# Nanobody edits against a HEPN domain-containing protein

The target is a HEPN domain-containing protein from Aestuariivivens: MKNQSTQLFEKAFKNLTEANKELYRPEEDIIAYSICKNSQMAIMNFLKGYLSKRGVNPDAYKTIDQLFDKCKTLNKNFEKIDLSNLNCTNHEMDSRYCHEVSKINTCFATANNLYAFLKDEKELTS

The starting nanobody, numbered sequentially along its chain, is: QVQLQESGGGLVQAGGSLRLSCAASGNSFSTNAMGWYRQAPGKEREFVAAIANVELTHYADSVKGRFTISRDNAKNTVYLQMNSLKPEDTAVYYCASQGREYWGQGTQVTVSS

Predicted structure:
Amino acid sequence: MKNQSTQLFEKAFKNLTEANKELYRPEEDIIAYSICKNSQMAIMNFLKGYLSKRGVNPDAYKTIDQLFDKCKTLNKNFEKIDLSNLNCTNHEMDSRYCHEVSKINTCFATANNLYAFLKDEKELTS
Amino acid sequence: QVQLQESGGGLVQAGGSLRLSCAASGNSFSTNAMGWYRQAPGKEREFVAAIANVELTHYADSVKGRFTISRDNAKNTVYLQMNSLKPEDTAVYYCASQGREYWGQGTQVTVSS
Repeated sequence: MKNQSTQLFEKAFKNLTEANKELYRPEEDIIAYSICKNSQMAIMNFLKGYLSKRGVNPDAYKTIDQLFDKCKTLNKNFEKIDLSNLNCTNHEMDSRYCHEVSKINTCFATANNLYAFLKDEKELTS
Repeated sequence: QVQLQESGGGLVQAGGSLRLSCAASGNSFSTNAMGWYRQAPGKEREFVAAIANVELTHYADSVKGRFTISRDNAKNTVYLQMNSLKPEDTAVYYCASQGREYWGQGTQVTVSS
């Protein structure tokens, strides 16, 4: 049986992989919404996974901003992560406000930077 | 700003191998995913391979099994190992940052039959 933290990290990695595959398709075939949606879902699930690993119930937090703020209270190194290029950090992911998509290159880069940070901090393994 | 420098191109016989390098300088935000593209004379630039980290690699169907992309994060350098080269692989190979925002100047790969 996998614990909640492991399941969340695996889900986040799947989201990141889907965003990556879409990013490198021919330009005329790229679905920009899918890249940023999957990138932000990856970020949300990475942050939830971190909270779960630290014994905090991630379901208490509804938005990326709420999750990120809590993560920063637990580990100040999260301040190195720049989320300012995301368009939906203060809304729930299924909100109508999360359909606007811009800066697809920065959506993926932000998600991948968070992944790299967690990997470097050795948080993705038990 | 990001600067990309390719090296390692050259002339090789069919069936041979080459290793291309792409050294990147600049902020890590723009270089956390890197790719290789190529352009043969009279053709559009096409995707070859990309890497975001050692576990996130992607290849064009035409090069799968023959080319391997890798990276050394300490050197901020991305590599393309090209094996079993064919004349059809002849092109200028370009390194590009995430989203094709920054490009190197290209390195020529010529595969003779």

All structures and binding outcomes here come from computation, and none has been measured.

## CDR1, CDR2 and the surface around the target's Tyr24

What does S30R do in CDR1, where the binder's Ser30 has no steady contact with the target?

Predicted affinity increases, and this variant becomes the working design. Arg30 finds no steady partner either, but the pose shifts. The binder's His58 gains the target's Tyr24, while its Phe29 leaves Thr106 and Ala109 and its Arg100 leaves Glu27. The contacts do not explain the gain.

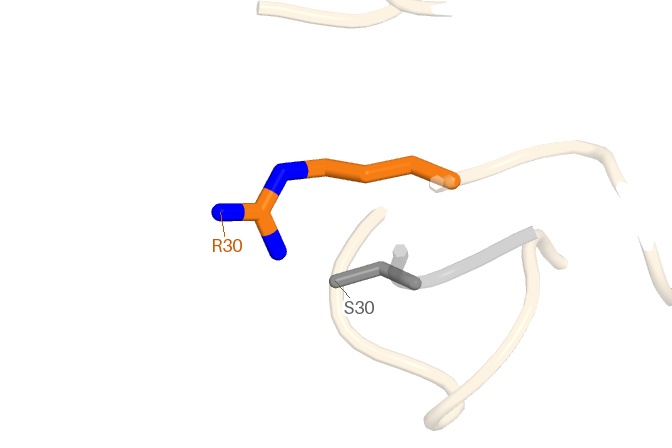
S30R is shown with no target residue close enough to draw; close-ups color the old side chain gray, the new one orange and target residues blue. Here and below, any dashes link polar atoms that lie close in one sampled model; the text counts only contacts that most of the models share.

In CDR2, Ala52 rests on the target's Phe108, and His58 lies against its Asn20, Lys21 and Tyr24, hydrogen-bonding to Asn20. How do A52G and H58Y fare together?

The pair is predicted to be very harmful, and no reliable pose emerges. Glycine removes a methyl group from an aromatic contact, and tyrosine needs more room than histidine, so either could be responsible.

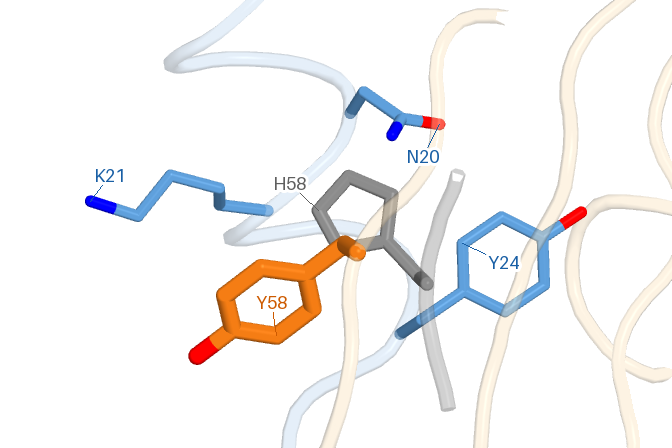
H58Y is shown with the target's Asn20, Lys21 and Tyr24.

What follows from F29V, A50G and L56P? Phe29 in CDR1 now touches the target's Lys80, Ile81 and Asn113. In CDR2, Ala50 meets the target's Tyr24, and Leu56 covers its Leu16, Thr17 and Asn20.

Predicted affinity decreases, and the binder's placement becomes uncertain. Each edit trims nonpolar surface, and proline also constrains the backbone, but their effects cannot be separated.

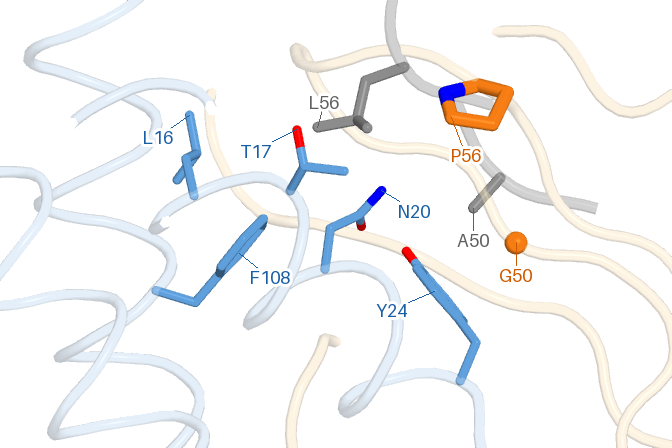
L56P and A50G are shown with the target's Leu16, Thr17, Asn20, Tyr24 and Phe108.

Ala33 in CDR1 only grazes the target's Asn112, Gly99 in CDR3 just reaches its Asn105, and Leu56 lies on its Leu16, Thr17 and Asn20. What happens with A33L, L56S and G99R?

Predicted affinity decreases sharply, leaving no dependable pose. Serine may be too small and polar to replace leucine, though added bulk at 33 or 99 could also interfere.

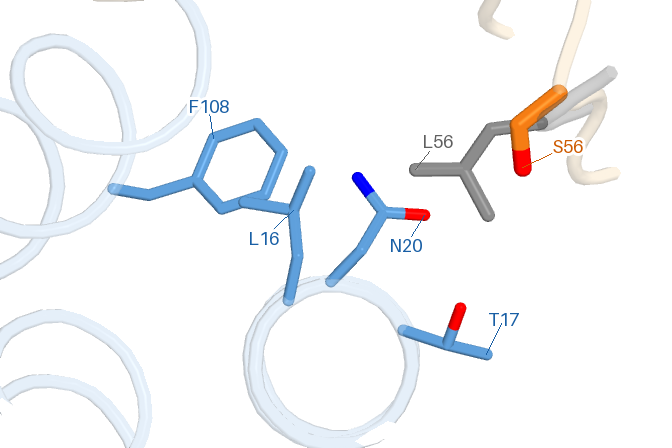
L56S, laid onto the earlier design's pose, is shown with the target's Leu16, Thr17, Asn20 and Phe108.

How does the binder respond to A52H with Q98S? Ala52 sits against the target's Phe108, while Gln98 in CDR3 touches its Ala109 and hydrogen-bonds to its Asn112 and Asn113.

These edits are predicted to be very harmful, and the complex cannot be modelled with confidence. Histidine may crowd the phenylalanine ring, or serine may fall short of glutamine's partners. The working design still carries only S30R.

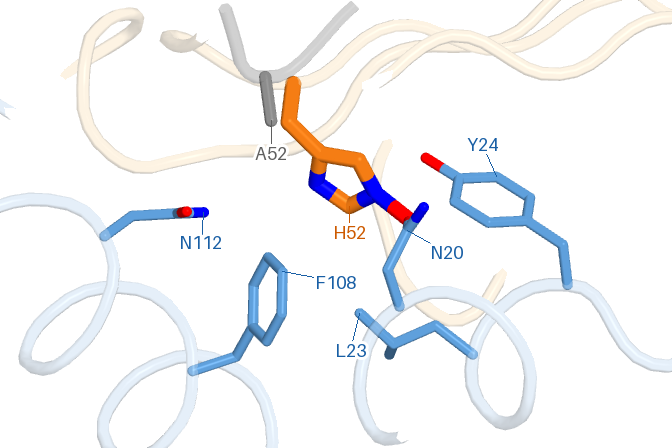
A52H is shown with the target's Asn20, Leu23, Tyr24, Phe108 and Asn112.

## The target helix from Ser102 to Asp120

What comes of combining E55D, L56I and Q98R? In CDR2, Glu55 hydrogen-bonds to the target's Tyr115 and Leu56 contacts its Leu16, Thr17 and Asn20. Gln98 engages its Ala109, Asn112 and Asn113.

The set is predicted to be harmless but no improvement, and is not kept. In a shifted pose, Asp55 retains the target's Tyr115 and forms a salt bridge with its Lys119. Ile56 trades the target's Thr17 for Phe13 and Tyr115, and Arg98 moves to its Ser102, Asn105 and Thr106. The binder's His58 loses the target's Tyr24, so gains and losses may cancel.

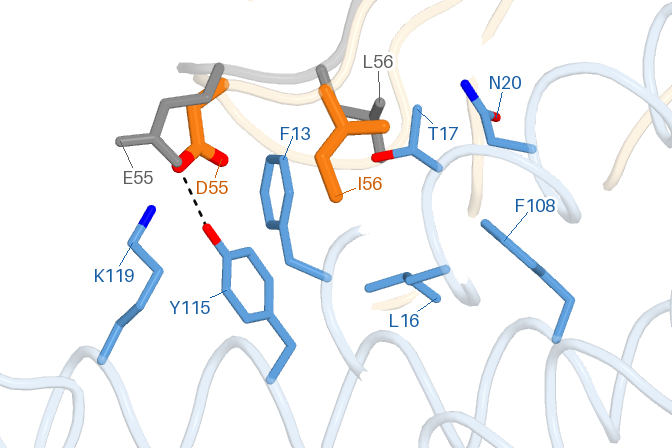
L56I and E55D are shown with the target's Phe13, Leu16, Thr17, Asn20, Tyr115 and Lys119.

And Q98R alongside T31S and H58K? Thr31 in CDR1 has no steady partner, His58 touches the target's Asn20, Lys21 and Tyr24, and Gln98 meets its Ala109, Asn112 and Asn113.

Predicted affinity increases greatly, and all three edits enter the working design. The pose shifts, with Arg98 hydrogen-bonding to the target's Ser102 backbone, Asn105 and Thr106. Ser31 takes over the target's Ala109, Asn112 and Asn113, and Lys58 keeps only its Tyr24. The binder's Arg30, Ala33 and Arg100 also gain contacts. Arg98 and Ser31 may complement each other by covering adjacent stretches of the helix, but no edit can be credited alone.

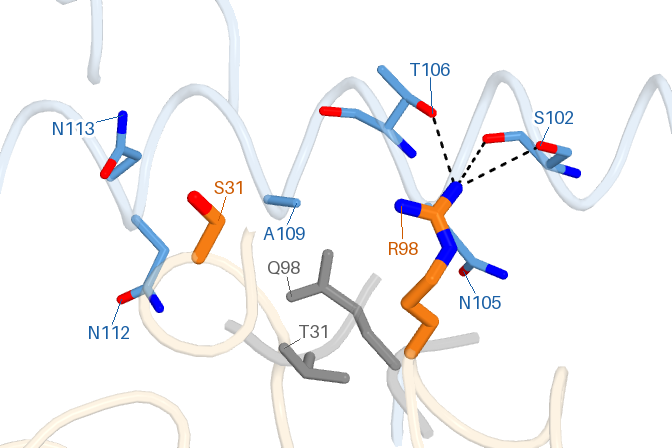
Q98R and T31S are shown with the target's Ser102, Asn105, Thr106, Ala109, Asn112 and Asn113, with the old binder laid onto the new pose.

What is the effect of R98L, given Arg98's hydrogen bonds to the target's Ser102, Asn105 and Thr106?

It is predicted to be very harmful. Leu98 settles against the target's Leu23 and Phe108 instead, and the binder's Arg30 loses the target's Ala116 and a salt bridge to Asp120. Leucine's side chain cannot hydrogen-bond, and the new nonpolar contacts apparently do not compensate.

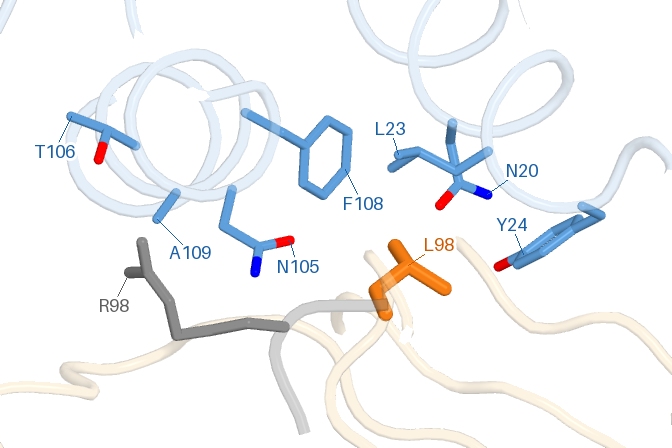
R98L is shown with the target's Leu23, Asn105, Thr106 and Phe108.

Ala33 now lies against the target's Tyr24 and Phe108. Asn53 in CDR2 hydrogen-bonds to the target's Asn112 and touches its Tyr115, and Leu56 covers its Leu16, Thr17 and Asn20. Where do A33P, N53R and L56I lead?

Predicted affinity decreases steeply. Pro33 exchanges the target's Tyr24 for Leu23, Arg53 touches its Asn112 without the hydrogen bond, and Ile56 adds its Phe13 and Tyr115. The lost tyrosine contact and hydrogen bond are plausible causes, though neither is isolated.

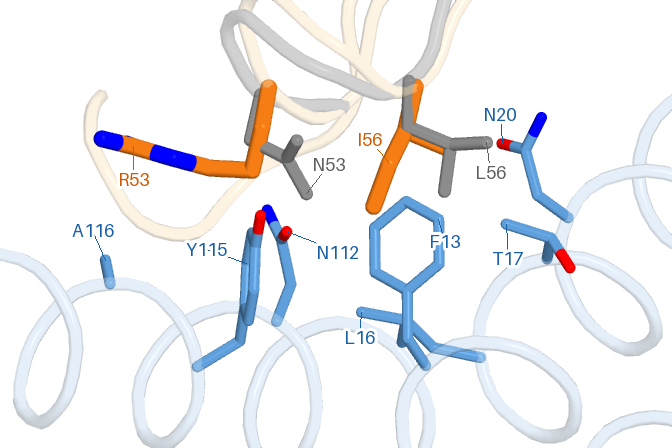
L56I and N53R are shown with the target's Phe13, Leu16, Thr17, Asn20, Asn112, Tyr115 and Ala116.

## The patch around the target's Leu16 and the CDR1 edge

What does L56G do on its own, at the binder's contact with the target's Leu16, Thr17 and Asn20?

The edit is predicted to be very harmful, and the model settles on no trustworthy pose. Glycine leaves no side chain to cover this patch and may also loosen the loop.

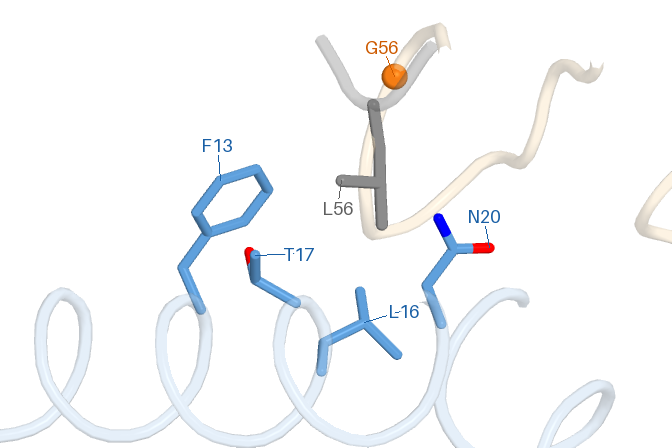
L56G, laid onto the earlier design's pose, is shown with the target's Phe13, Leu16, Thr17 and Asn20.

Asn32 in CDR1 merely brushes the target's Ala109. How does N32Y fare?

Predicted affinity decreases by a large margin. Tyr32 makes the same faint contact, while the neighboring Ser31 loses its hydrogen bond to the target's Asn113. The larger ring may disturb the loop, though so small a contact change hardly explains the size of the loss.

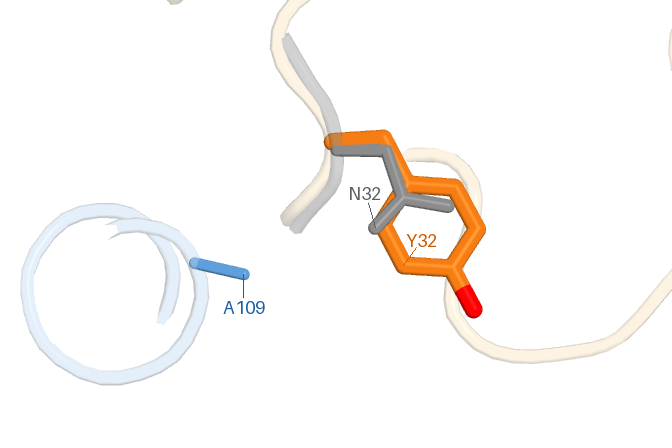
N32Y is shown with the target's Ala109.

What about A33G, A52V and L56V together? Ala33 touches the target's Tyr24 and Phe108, Ala52 touches its Phe108 and bonds through the backbone to its Asn112, and Leu56 meets its Leu16, Thr17 and Asn20.

The combination is predicted to be very harmful, with no convincing pose. Shrinking positions 33 and 56 could leave gaps, while a branched valine at 52 could be too bulky.

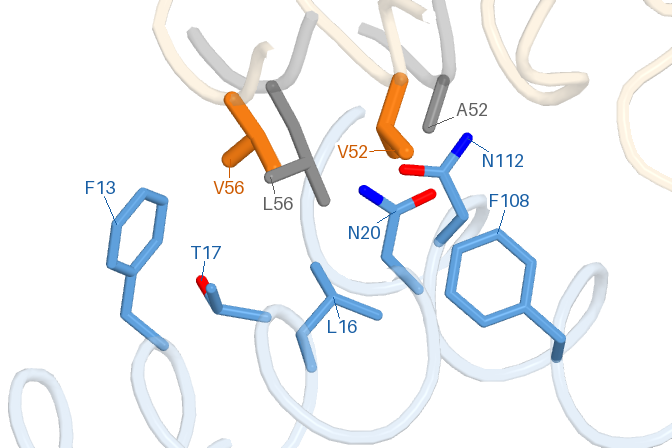
L56V and A52V are shown with the target's Phe13, Leu16, Thr17, Asn20, Phe108 and Asn112.

In the working design, Arg30 hydrogen-bonds to the target's Asn113, rests on its Ala116 and pairs with its Asp120. What does R30Y change?

Predicted affinity decreases strongly, and the binding mode is left unresolved. Tyrosine is neutral and cannot form the salt bridge, which suggests that this pose benefits from a long, positive side chain here.

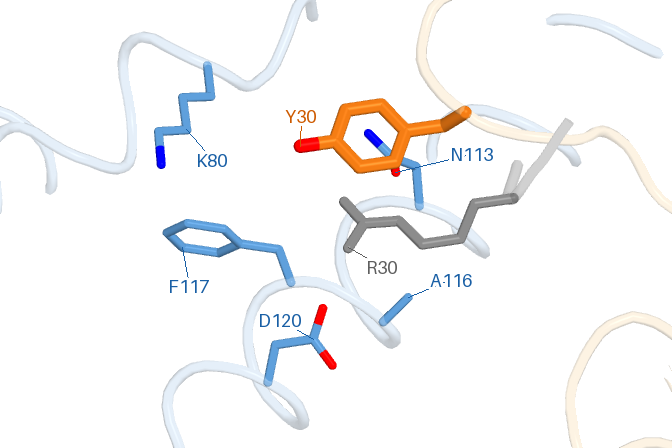
R30Y, laid onto the earlier design's pose, is shown with the target's Asn113, Ala116, Phe117 and Asp120.

Val54 in CDR2 makes only glancing contact with the target's Lys119, and Leu56 sits on its Leu16, Thr17 and Asn20. How does V54A pair with L56I?

The pair is predicted to be helpful and joins the working design. Ala54 has no steady contact, while Ile56 keeps leucine's partners and adds the target's Phe13. Isoleucine's shape may suit the patch better. However, earlier variants containing L56I brought no gain, and V54A may contribute.

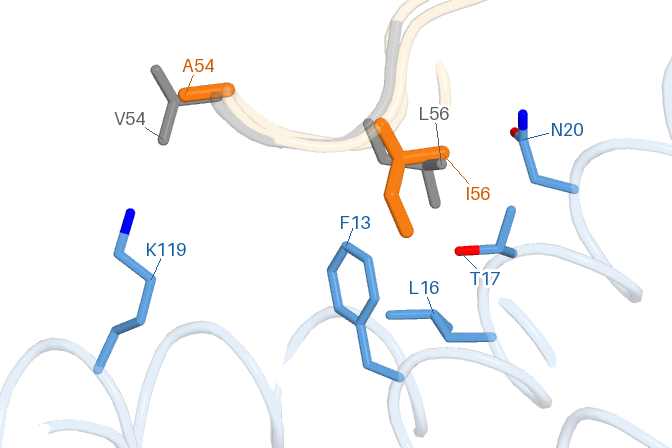
L56I and V54A are shown with the target's Phe13, Leu16, Thr17, Asn20 and Lys119.

What results from S31Y, where Ser31 touches the target's Ala109 and hydrogen-bonds to its Asn112 and Asn113?

Predicted affinity decreases. Tyr31 keeps those hydrogen bonds but leaves the target's Ala109 for Ala116, which the binder's Arg30 no longer touches. The ring seems to displace a neighbor's contact.

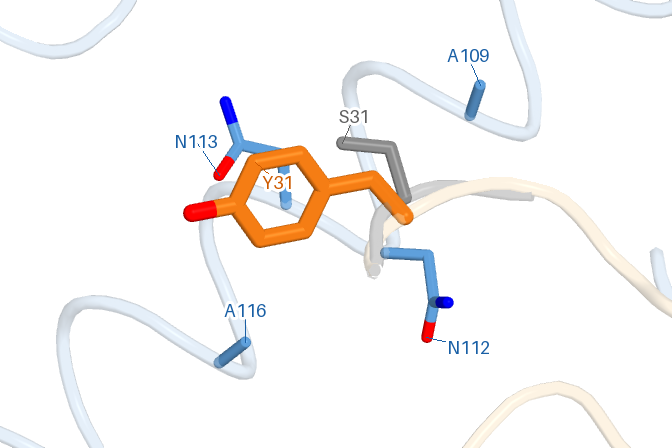
S31Y is shown with the target's Ala109, Asn112, Asn113 and Ala116.

Ile56 spans the target's Phe13, Leu16, Thr17 and Asn20. What happens with I56T?

This edit is predicted to be very harmful, and no pose is well supported. Threonine branches like isoleucine but is shorter and polar, so it probably covers the target's Phe13 and Leu16 poorly.

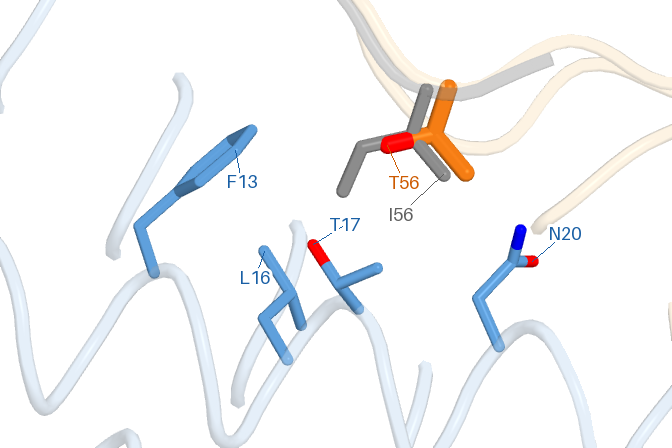
I56T is shown with the target's Phe13, Leu16, Thr17 and Asn20.

How do N32D and I56V behave together, with Asn32 skimming the target's Ala109 and Ile56 lying across its Phe13, Leu16, Thr17 and Asn20?

Predicted affinity decreases sharply. Asp32 still only skims the target's Ala109, and Val56 loses its Leu16 and Thr17. The binder's Lys58 gains a hydrogen bond to the target's Lys21 backbone, but its Arg30 loses Ala116. Valine's shorter reach is a likely cause, although the new charge at 32 may also matter.

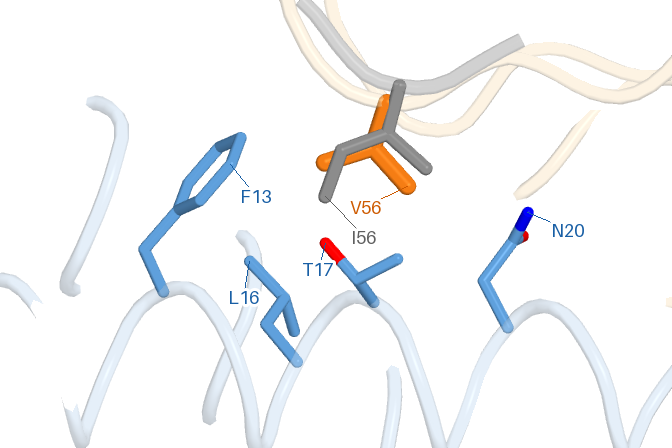
I56V is shown with the target's Phe13, Leu16, Thr17 and Asn20.

## The whole interface

The best design carries S30R, T31S, V54A, L56I, H58K and Q98R, and its predicted affinity is far above that of the start: QVQLQESGGGLVQAGGSLRLSCAASGNSFRSNAMGWYRQAPGKEREFVAAIANAEITKYADSVKGRFTISRDNAKNTVYLQMNSLKPEDTAVYYCASRGREYWGQGTQVTVSS

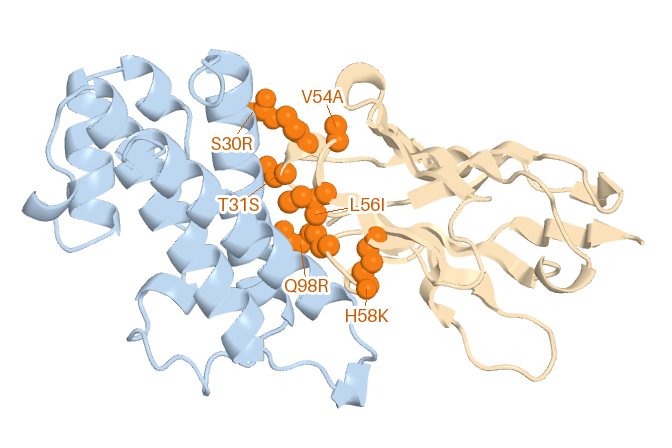
The final complex is shown with the target pale blue, the binder pale orange and side chains that differ from the start as orange spheres.

The predictions favor a binder that combines hydrogen bonds along one target helix with nonpolar cover beside it. Arg98 supplies a long hydrogen-bond donor for the target's Ser102, Asn105 and Thr106. The small, polar Ser31 meets the target's Asn112 and Asn113, and the positive Arg30 reaches its Asp120. Position 56 favors isoleucine or leucine over the target's Leu16, Thr17 and Asn20, with isoleucine also reaching Phe13.

Alanines at binder positions 33, 50 and 52 fit against the target's Tyr24 or Phe108, and the binder's Phe47 and Lys58 also touch that tyrosine. Asn53 bonds to the target's Asn112, and Glu55 to its Tyr115 and Lys119. These residues were edited only in combinations or not at all, so their individual requirements are less certain.

The predictions argue against short or polar side chains at 56, leucine at 98, and tyrosine at 30, 31 or 32.